Our target was a polymer-forming cytoskeletal protein from Oscillospiraceae, or possibly one domain of it, and our binder was an antibody Fv. Every structure here came from a model, and every effect on binding was predicted from those structures rather than measured.

The target sequence: MEQEAFINWERRSIIGARARLRGNIACPALEVYGEVAGEISAEGTVLLHPGARVTGSLRAGQVVLRPGAVLTKAQGGSL

The starting design: VH: QVQLVQSGAEVKKPGASVKVSCKGSGYNFTLYVLHWVRQAPGQRLEWIGEILPLINSPKYNQKFKGRVTLTVDISASTAYMELSSLRSEDTAVYYCAREPGYSPSEDDRPIWGQGTLVTVSS VL: DVVMTQSPLSLPVTPGEPASISCRSSQSLLSGSGYNVLNWYLQKPGQSPQLLIYGASNRLSGVPDRFSGSGSGTDFTLKISRVEAEDVGVYYCMQYYDWPFTFGQGTKVEIK

Folding the sequences together gives this model.
Amino acid sequence: MEQEAFINWERRSIIGARARLRGNIACPALEVYGEVAGEISAEGTVLLHPGARVTGSLRAGQVVLRPGAVLTKAQGGSL
Amino acid sequence: QVQLVQSGAEVKKPGASVKVSCKGSGYNFTLYVLHWVRQAPGQRLEWIGEILPLINSPKYNQKFKGRVTLTVDISASTAYMELSSLRSEDTAVYYCAREPGYSPSEDDRPIWGQGTLVTVSS
Amino acid sequence: DVVMTQSPLSLPVTPGEPASISCRSSQSLLSGSGYNVLNWYLQKPGQSPQLLIYGASNRLSGVPDRFSGSGSGTDFTLKISRVEAEDVGVYYCMQYYDWPFTFGQGTKVEIK
Repeated sequence: MEQEAFINWERRSIIGARARLRGNIACPALEVYGEVAGEISAEGTVLLHPGARVTGSLRAGQVVLRPGAVLTKAQGGSL
Repeated sequence: QVQLVQSGAEVKKPGASVKVSCKGSGYNFTLYVLHWVRQAPGQRLEWIGEILPLINSPKYNQKFKGRVTLTVDISASTAYMELSSLRSEDTAVYYCAREPGYSPSEDDRPIWGQGTLVTVSS
Repeated sequence: DVVMTQSPLSLPVTPGEPASISCRSSQSLLSGSGYNVLNWYLQKPGQSPQLLIYGASNRLSGVPDRFSGSGSGTDFTLKISRVEAEDVGVYYCMQYYDWPFTFGQGTKVEIK
């Protein structure tokens, strides 16, 4: 529960403010300041900071979007 | 009702520590970033730091490096700000404030605590 | 740290007249997503600050439409189209683009 969220967060990947990544990410948790285009799968928390942009799909235990973050589904993301 | 209720005013001597509490109610305490902000008499607002309870990962204003500690007790829906090695210039009203949700509305609007006056005097 | 500079610092107004407050940041607050990471707050006498405008131009639900925000990058403006007695207090801009988050000096709006 909260204990699992902390454990996954300790093993998080960090996408820095200048990063512009394309691809798929699988990780225990993710902290995003920059941009990611693709599919994200996380066991725990995904946190998008102001100015972050994720284009594509996102599966996570919990998603926290701070004001100014953008999560946009890719064109044709579902049937 | 979404509320943030802070502990009462404190009078401290230089060199002491103070721990201000901020109890959140009426919302999911773990999912919103909580900020601490202070305002000395006649001065502008000053950001102290923030914490997201879900991950218990505080961020601090470097100005307070080593003197401030932000913690949470999720089971009590309460956040704490502890400031050590108090000086007279730390006299201020201390606020906790819940960051708004992704797309602020009346249900997700930012909420500020009522403020806690901390007076540091000899 | 990002420096936020407000002008004027004191703004006496006649009720019913417009008011305009400027906020300038020492670096651009425009994110890669096109969001200006700047808020406007009002602190009425004896009260906690309250959010008026988020993202430079978005009025918080329940804030009267006489309040509007504009600007981008480094220059931002808060306008009150017709000042009312309840609008008195100190207005602050705040950037949350980069840590530490920082406020302007405040603009005291009062009825003359």

Residue numbers run sequentially along each chain, without an antibody numbering scheme. Let's begin with how the design sat. Heavy-chain Glu50 and Glu99 both formed salt bridges with target Arg66, and heavy-chain Val33 rested against the same arginine. In CDR-H2, Leu52, Leu54 and Ile55 covered the target's strand residues Thr45, Leu47, Gln62 and Val64, while Lys59 lay near the like-charged target Arg12. In CDR-H3, Pro100 met target Pro67 and Tyr102 met target Leu65. The light chain touched the target's loops at Tyr33, Pro50, Gly51 and Gly68.

Each candidate was built from, and compared with, the best design up to that point, which we'll call the parent sequence.

## Candidate 1

Heavy-chain I55L/light-chain G32I ranked far worse than the starting design. Heavy-chain Ile55 had rested against target Trp9 and Thr45, while light-chain Gly32 had only grazed target Glu35 and Arg53. Leucine keeps isoleucine's size but moves its branch point, and replacing glycine adds bulk and restricts the backbone. The model could not place this candidate reliably, so the comparison did not tell us which change mattered.

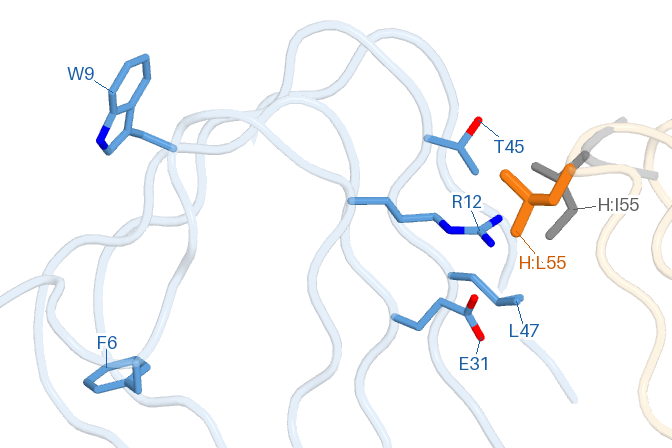
Heavy-chain I55L, with the old side chain in gray, the new one in orange, and target residues including Trp9, Arg12 and Thr45 in blue. In every panel, a dashed line is a polar contact in that particular model; only those that persist from model to model count as bonds in the text.

## Candidate 2

Heavy-chain I55L/P100Q was predicted to bind much more weakly. Besides altering the side chain next to target Trp9 and Thr45, it replaced a rigid proline that had leaned on target Pro67. Again no dependable pose emerged. Suspicion fell on I55L, which both candidates shared, although it was not tested alone.

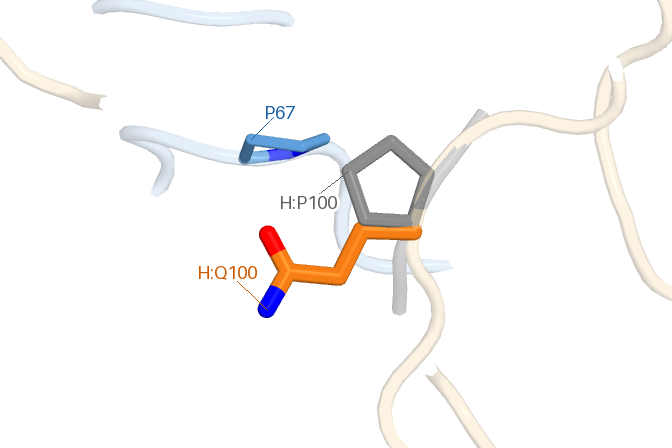
Heavy-chain P100Q beside target Pro67, with the variant laid onto the parent's pose.

## Candidate 3

Heavy-chain P100Q/light-chain V37L was predicted to improve binding, and both mutations entered the parent sequence. Light-chain Val37 had scarcely reached target Pro50. Leucine, one carbon longer, settled against target Pro50 and Gly68, and light-chain Tyr35 picked up target Val70. Heavy-chain Gln100, meanwhile, only brushed target Pro67.

The contacts suggested that better filling on the light-chain side drove the gain, but the two mutations came together, so we can't assign the credit.

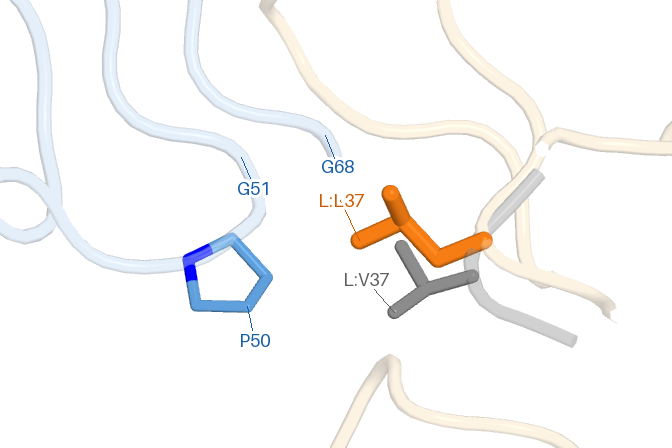
Light-chain V37L with target Pro50, Gly51 and Gly68.

## Candidate 4

On its own, heavy-chain I55E was computed to be highly unfavorable. It put a carboxylate where isoleucine had lain against target Trp9 and Thr45, and the model found no convincing arrangement for the complex. A plausible reading is that this spot suited a nonpolar side chain, since a charged group pays heavily for giving up its water.

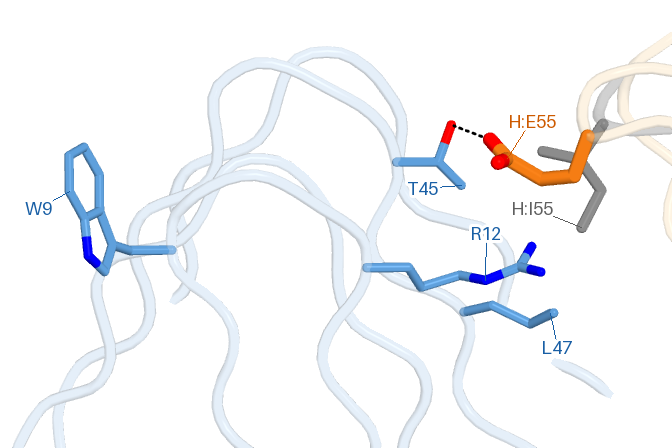
Heavy-chain I55E among target Trp9, Arg12, Thr45 and Leu47.

## Candidate 5

With heavy-chain Q100R/Y102V, the antibody was far less likely to bind, by the model. Heavy-chain Gln100 had made little contact, but Tyr102 had lain along target Leu65 and Arg66. Valine has much less reach than tyrosine, and the new arginine may have brought positive charge too near target Arg66. Without a trustworthy pose, both explanations remained guesses.

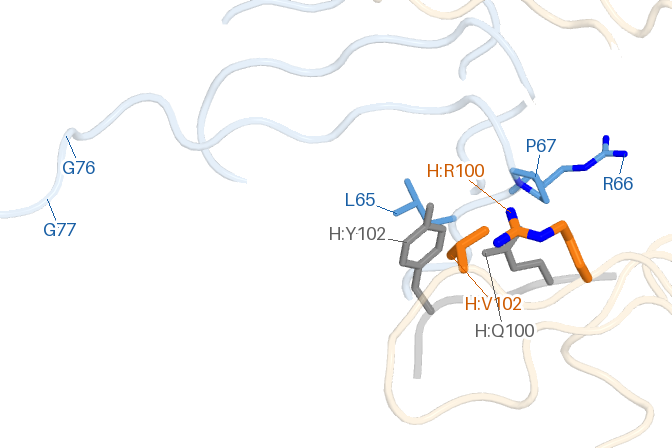
Heavy-chain Q100R/Y102V with target residues including Leu65, Arg66 and Pro67.

## Candidate 6

Next came heavy-chain E99Y/Y102N, which ranked far worse than the parent sequence. Heavy-chain Glu99 had paired with target Arg66 and touched Pro67, and tyrosine could not supply that charge. At the same time, asparagine removed the ring beside target Leu65 and Arg66. The binding geometry was left uncertain, and either loss could have been responsible.

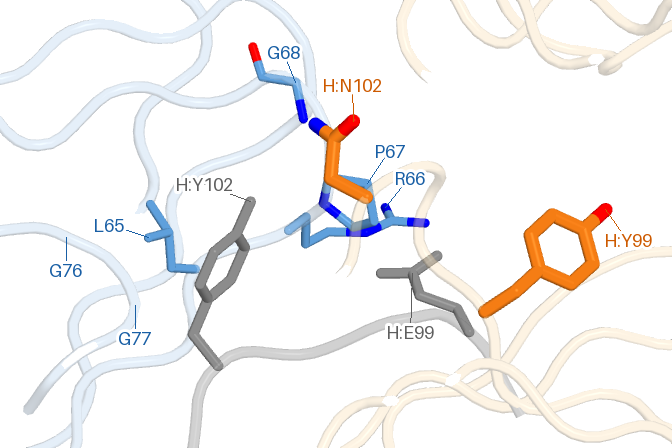
Heavy-chain E99Y/Y102N laid onto the parent's pose, near target Leu65, Arg66, Pro67 and Gly68.

## Candidate 7

The single mutation heavy-chain E50Y was predicted to impair binding severely. Glu50 had been the other salt-bridge partner of target Arg66, and with a bulky neutral ring in its place, the model could not settle on a pose. Heavy-chain Glu99 evidently did not compensate, though we can't separate the lost charge from the added bulk.

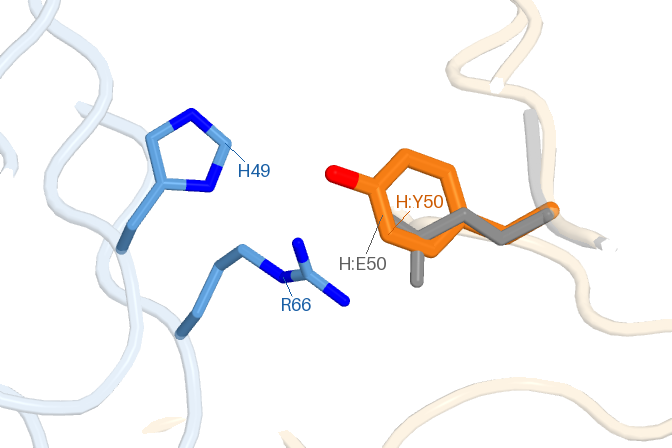
Heavy-chain E50Y laid onto the parent's pose, with target His49 and Arg66.

## Candidate 8

Heavy-chain Y102N, this time alone, was predicted to bind far more weakly. There was no reliable complex to inspect, but a small polar amide was probably a poor substitute for the ring against target Leu65 and Arg66. So this half of candidate 6 was enough to cause a large drop, even with both glutamates present.

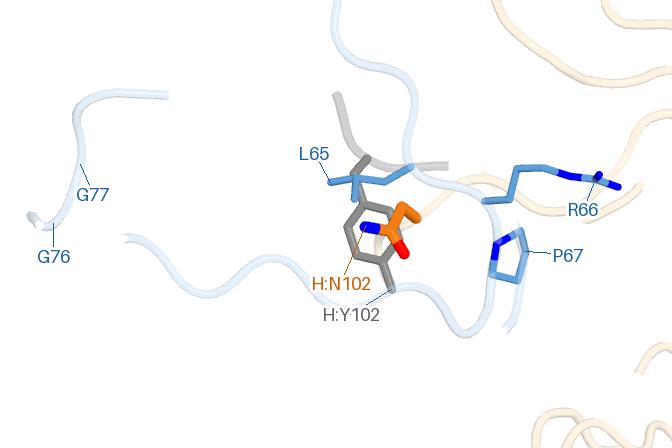
Heavy-chain Y102N with target residues including Leu65, Arg66 and Pro67.

## Candidate 9

Light-chain G32I was computed to be favorable and was carried forward. Where glycine had hardly met the target, isoleucine lay against target Arg20 and Glu35. Its neighbours engaged too: light-chain Ser31 and Ser33 gained contact with target Gly51, and Ser33 formed a backbone-to-backbone hydrogen bond with it.

Why would a hydrophobic residue suit charged partners? Arginine and glutamate have nonpolar stems, and isoleucine may have used those while steadying its own loop. The result also added to the suspicion of heavy-chain I55L in candidate 1, although the parent sequence had changed since then.

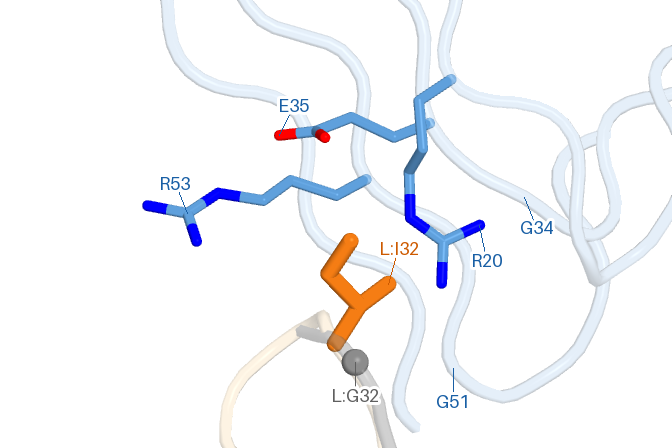
Light-chain G32I with target Arg20, Gly34, Glu35, Gly51 and Arg53.

## Candidate 10

Heavy-chain Y102P/light-chain S31A ranked better and became the parent sequence. Heavy-chain Tyr102 had by now been touching target Leu65, Arg66 and Pro67 and hydrogen-bonding to the backbone of Gly68. Proline kept only the Leu65 contact. Light-chain Ala31 sat on target Gly51 as serine had, and light-chain Ile32 gained packing against target Arg53.

These contacts did not readily explain the gain. Perhaps proline held CDR-H3 in a useful shape that asparagine and valine could not, but neither mutation in this pair was isolated.

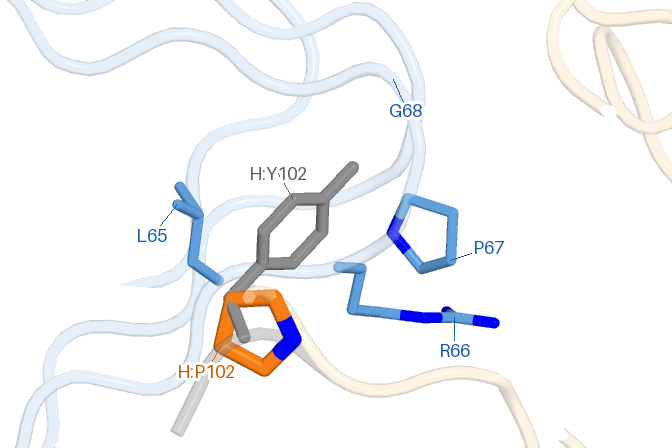
Heavy-chain Y102P beside target Leu65, Arg66, Pro67 and Gly68.

## Candidate 11

By the model, heavy-chain I55D made binding much less likely. In this parent, Ile55 lay against target Arg12 and Thr45. Aspartate formed a salt bridge with Arg12, but it lost Thr45 and came close to the negatively charged target Glu31. Farther off, the light chain lost contacts with target Met1 and Arg53.

Notice that a new salt bridge was not enough. Repulsion and lost packing probably outweighed it.

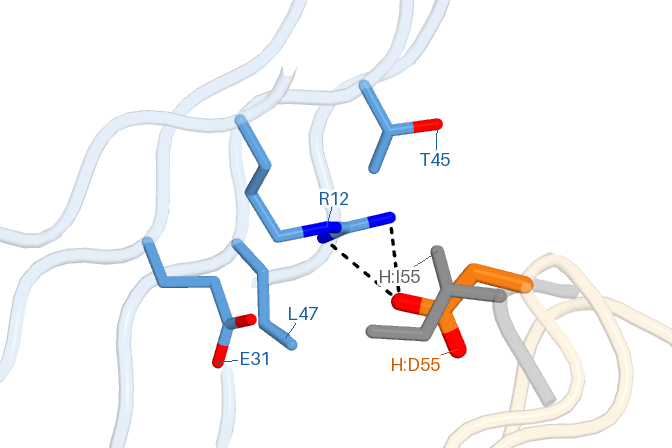
Heavy-chain I55D among target Arg12, Glu31, Thr45 and Leu47.

## Candidate 12

Light-chain A31M/Y97R was computed to be strongly unfavorable. Light-chain Ala31 had sat directly on target Gly51, whereas Tyr97 had only skimmed target Met1. Methionine may have been too long for such a close approach, but the model gave no credible placement, and the added arginine could also have contributed.

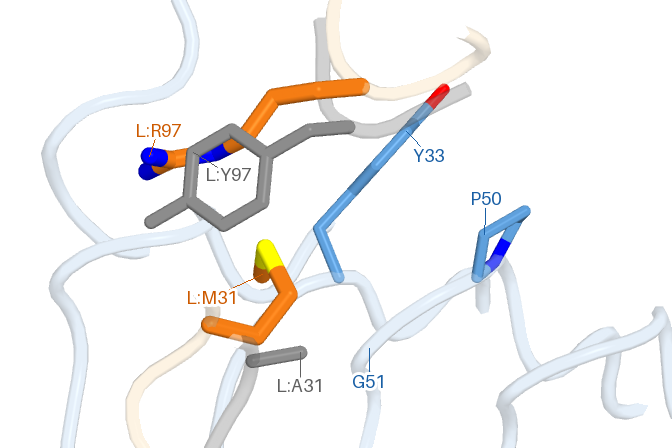
Light-chain A31M/Y97R with target Tyr33, Pro50 and Gly51.

## Candidate 13

For heavy-chain L54T/I55H, the prediction was much weaker binding. Leu54 had covered target Thr45 and Gln62, and threonine traded that for a hydrogen bond to Gln62. The new histidine touched and hydrogen-bonded to target Arg12 and Glu31. Neither position now covered target Thr45, and light-chain Ile32 lost its packing on target Arg53. The new hydrogen bonds, which must compete with water, apparently did not repay the lost nonpolar contact.

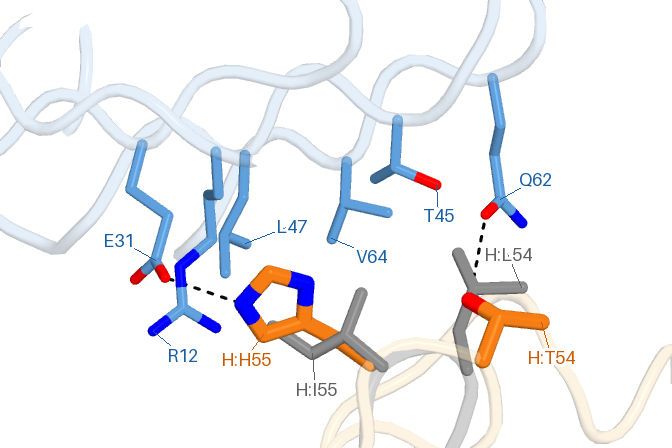
Heavy-chain L54T/I55H with target residues including Arg12, Glu31, Thr45 and Gln62.

## Candidate 14

Heavy-chain E99M/light-chain Y97I ranked far worse. Methionine has roughly glutamate's reach but no charge to offer target Arg66. Because light-chain Tyr97 had been marginal at the interface, the missing salt bridge was the likelier cause. That remained an inference, since the mutations were paired and the pose was unresolved.

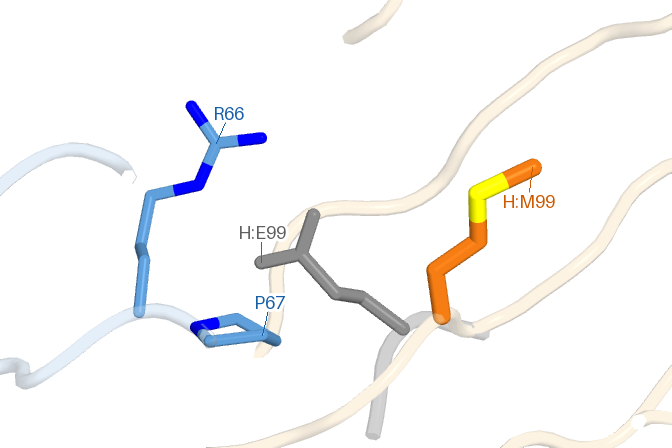
Heavy-chain E99M laid onto the parent's pose, beside target Arg66 and Pro67.

## Candidate 15

Together, heavy-chain I55Y/light-chain I32Q were predicted to impair binding greatly. Heavy-chain Tyr55 reached target Arg12, Glu31 and Leu47 but left Thr45. Light-chain Ile32 had lain across target Arg20, Glu35 and Arg53, with a hydrogen bond from its backbone to Arg53. Glutamine instead touched target Gly34 and bonded to the backbone of Ala17. Light-chain contacts with target Gly51 and Met1 also went. Both side chains found new partners, seemingly at the expense of more useful ones.

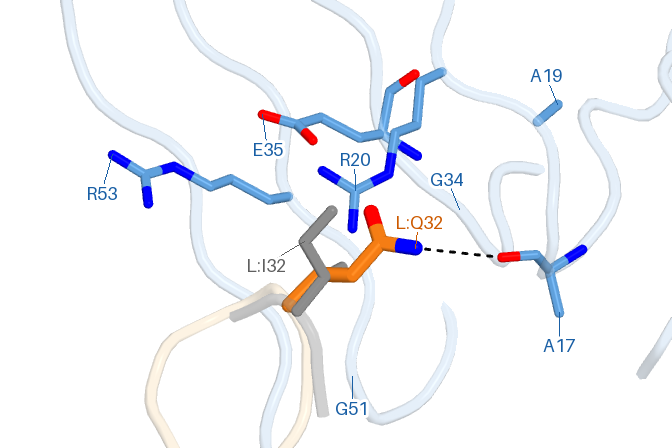
Light-chain I32Q with target residues including Ala17, Arg20, Gly34, Glu35 and Arg53.

## Candidate 16

Light-chain I32G, a return to the starting residue, ranked far worse than the parent sequence. Glycine made only glancing contact with target Glu35, Gly51 and Arg53, and none with Arg20. Light-chain Leu37 also lost target Gly68, and light-chain Asp98 lost its hydrogen bond to the backbone of target Met1. This mirrored candidate 9 and suggested that the isoleucine helped seat the surrounding light chain.

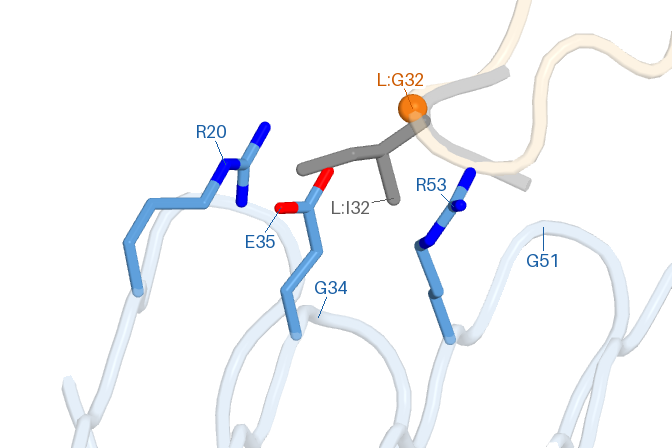
Light-chain I32G with target Arg20, Gly34, Glu35, Gly51 and Arg53.

## Candidate 17

Light-chain I32T/D98V was predicted to bind more weakly. Threonine hydrogen-bonded to target Glu35 in place of isoleucine's broad packing, and valine gave up the bond to target Met1 without finding a lasting partner. Light-chain Ser33 switched its backbone hydrogen bond from target Gly51 to Arg53, while light-chain Leu37 and Trp99 lost target Gly51 and Met1, respectively.

The drop was smaller than with glycine, perhaps because threonine branches as isoleucine does, though the second mutation clouded that comparison.

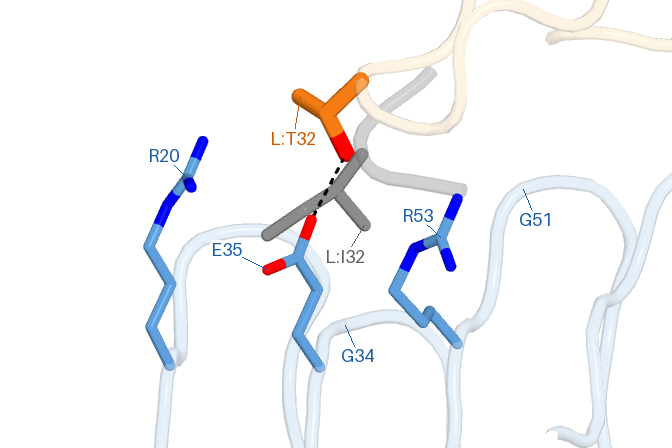
Light-chain I32T with target Arg20, Gly34, Glu35, Gly51 and Arg53.

## Candidate 18

Heavy-chain E50H/light-chain A31S was computed to be very unfavorable. Histidine, usually neutral, could not replace glutamate's salt bridge to target Arg66, and the model produced no firm pose. Serine had occupied light-chain position 31 in earlier parents and had touched target Gly51 there, so E50H was the more probable cause.

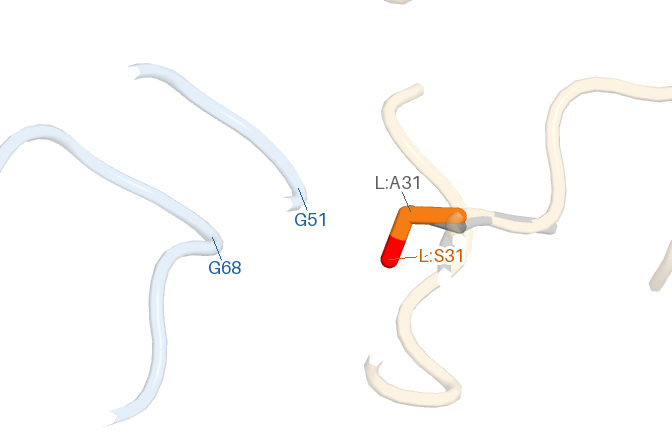
Light-chain A31S laid onto the parent's pose, with target Gly51 and Gly68.

## The resulting design

The best design overall was candidate 10. It carried heavy-chain P100Q/Y102P and light-chain S31A/G32I/V37L, ranked far better than the start, and had a confidently predicted interface.

Its sequence: VH: QVQLVQSGAEVKKPGASVKVSCKGSGYNFTLYVLHWVRQAPGQRLEWIGEILPLINSPKYNQKFKGRVTLTVDISASTAYMELSSLRSEDTAVYYCAREQGPSPSEDDRPIWGQGTLVTVSS VL: DVVMTQSPLSLPVTPGEPASISCRSSQSLLAISGYNLLNWYLQKPGQSPQLLIYGASNRLSGVPDRFSGSGSGTDFTLKISRVEAEDVGVYYCMQYYDWPFTFGQGTKVEIK

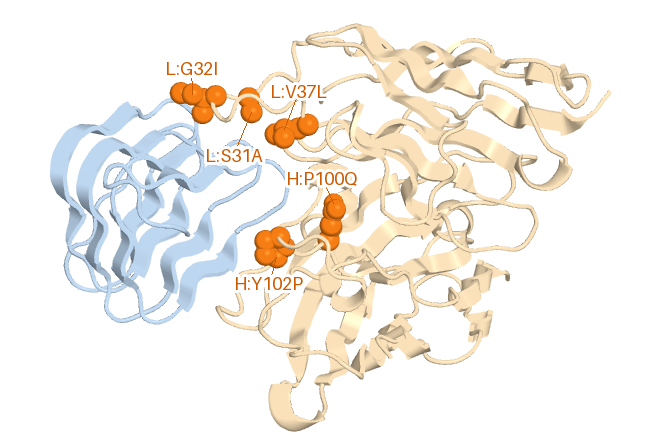
The whole final complex, with the target in pale blue, the binder in pale orange, and the side chains that differ from the start as orange spheres.

So what did this target want from a binder? First, the predictions favored glutamates at heavy-chain positions 50 and 99, both paired with target Arg66. Every candidate that replaced either ranked far worse, although only position 50 was changed alone.

Second, they favored aliphatic side chains over target Thr45, namely heavy-chain Leu54 and Ile55. Acids at position 55 were strongly disfavored, and histidine, tyrosine and even leucine appeared only in pairs that ranked far worse. At heavy-chain position 102, the better designs kept proline or tyrosine against target Leu65.

Third, they favored a closely fitted CDR-L1. The clearest evidence was for light-chain Ile32 across target Arg20, Glu35 and Arg53. Light-chain Leu37 against target Pro50, Gly51 and Gly68, and a small light-chain residue 31 against Gly51, were supported only by paired mutations.

The changes to avoid, by these predictions, were removing either glutamate, placing asparagine at heavy-chain position 102, stripping the side chain from light-chain position 32, and trading nonpolar packing for a new hydrogen bond or salt bridge.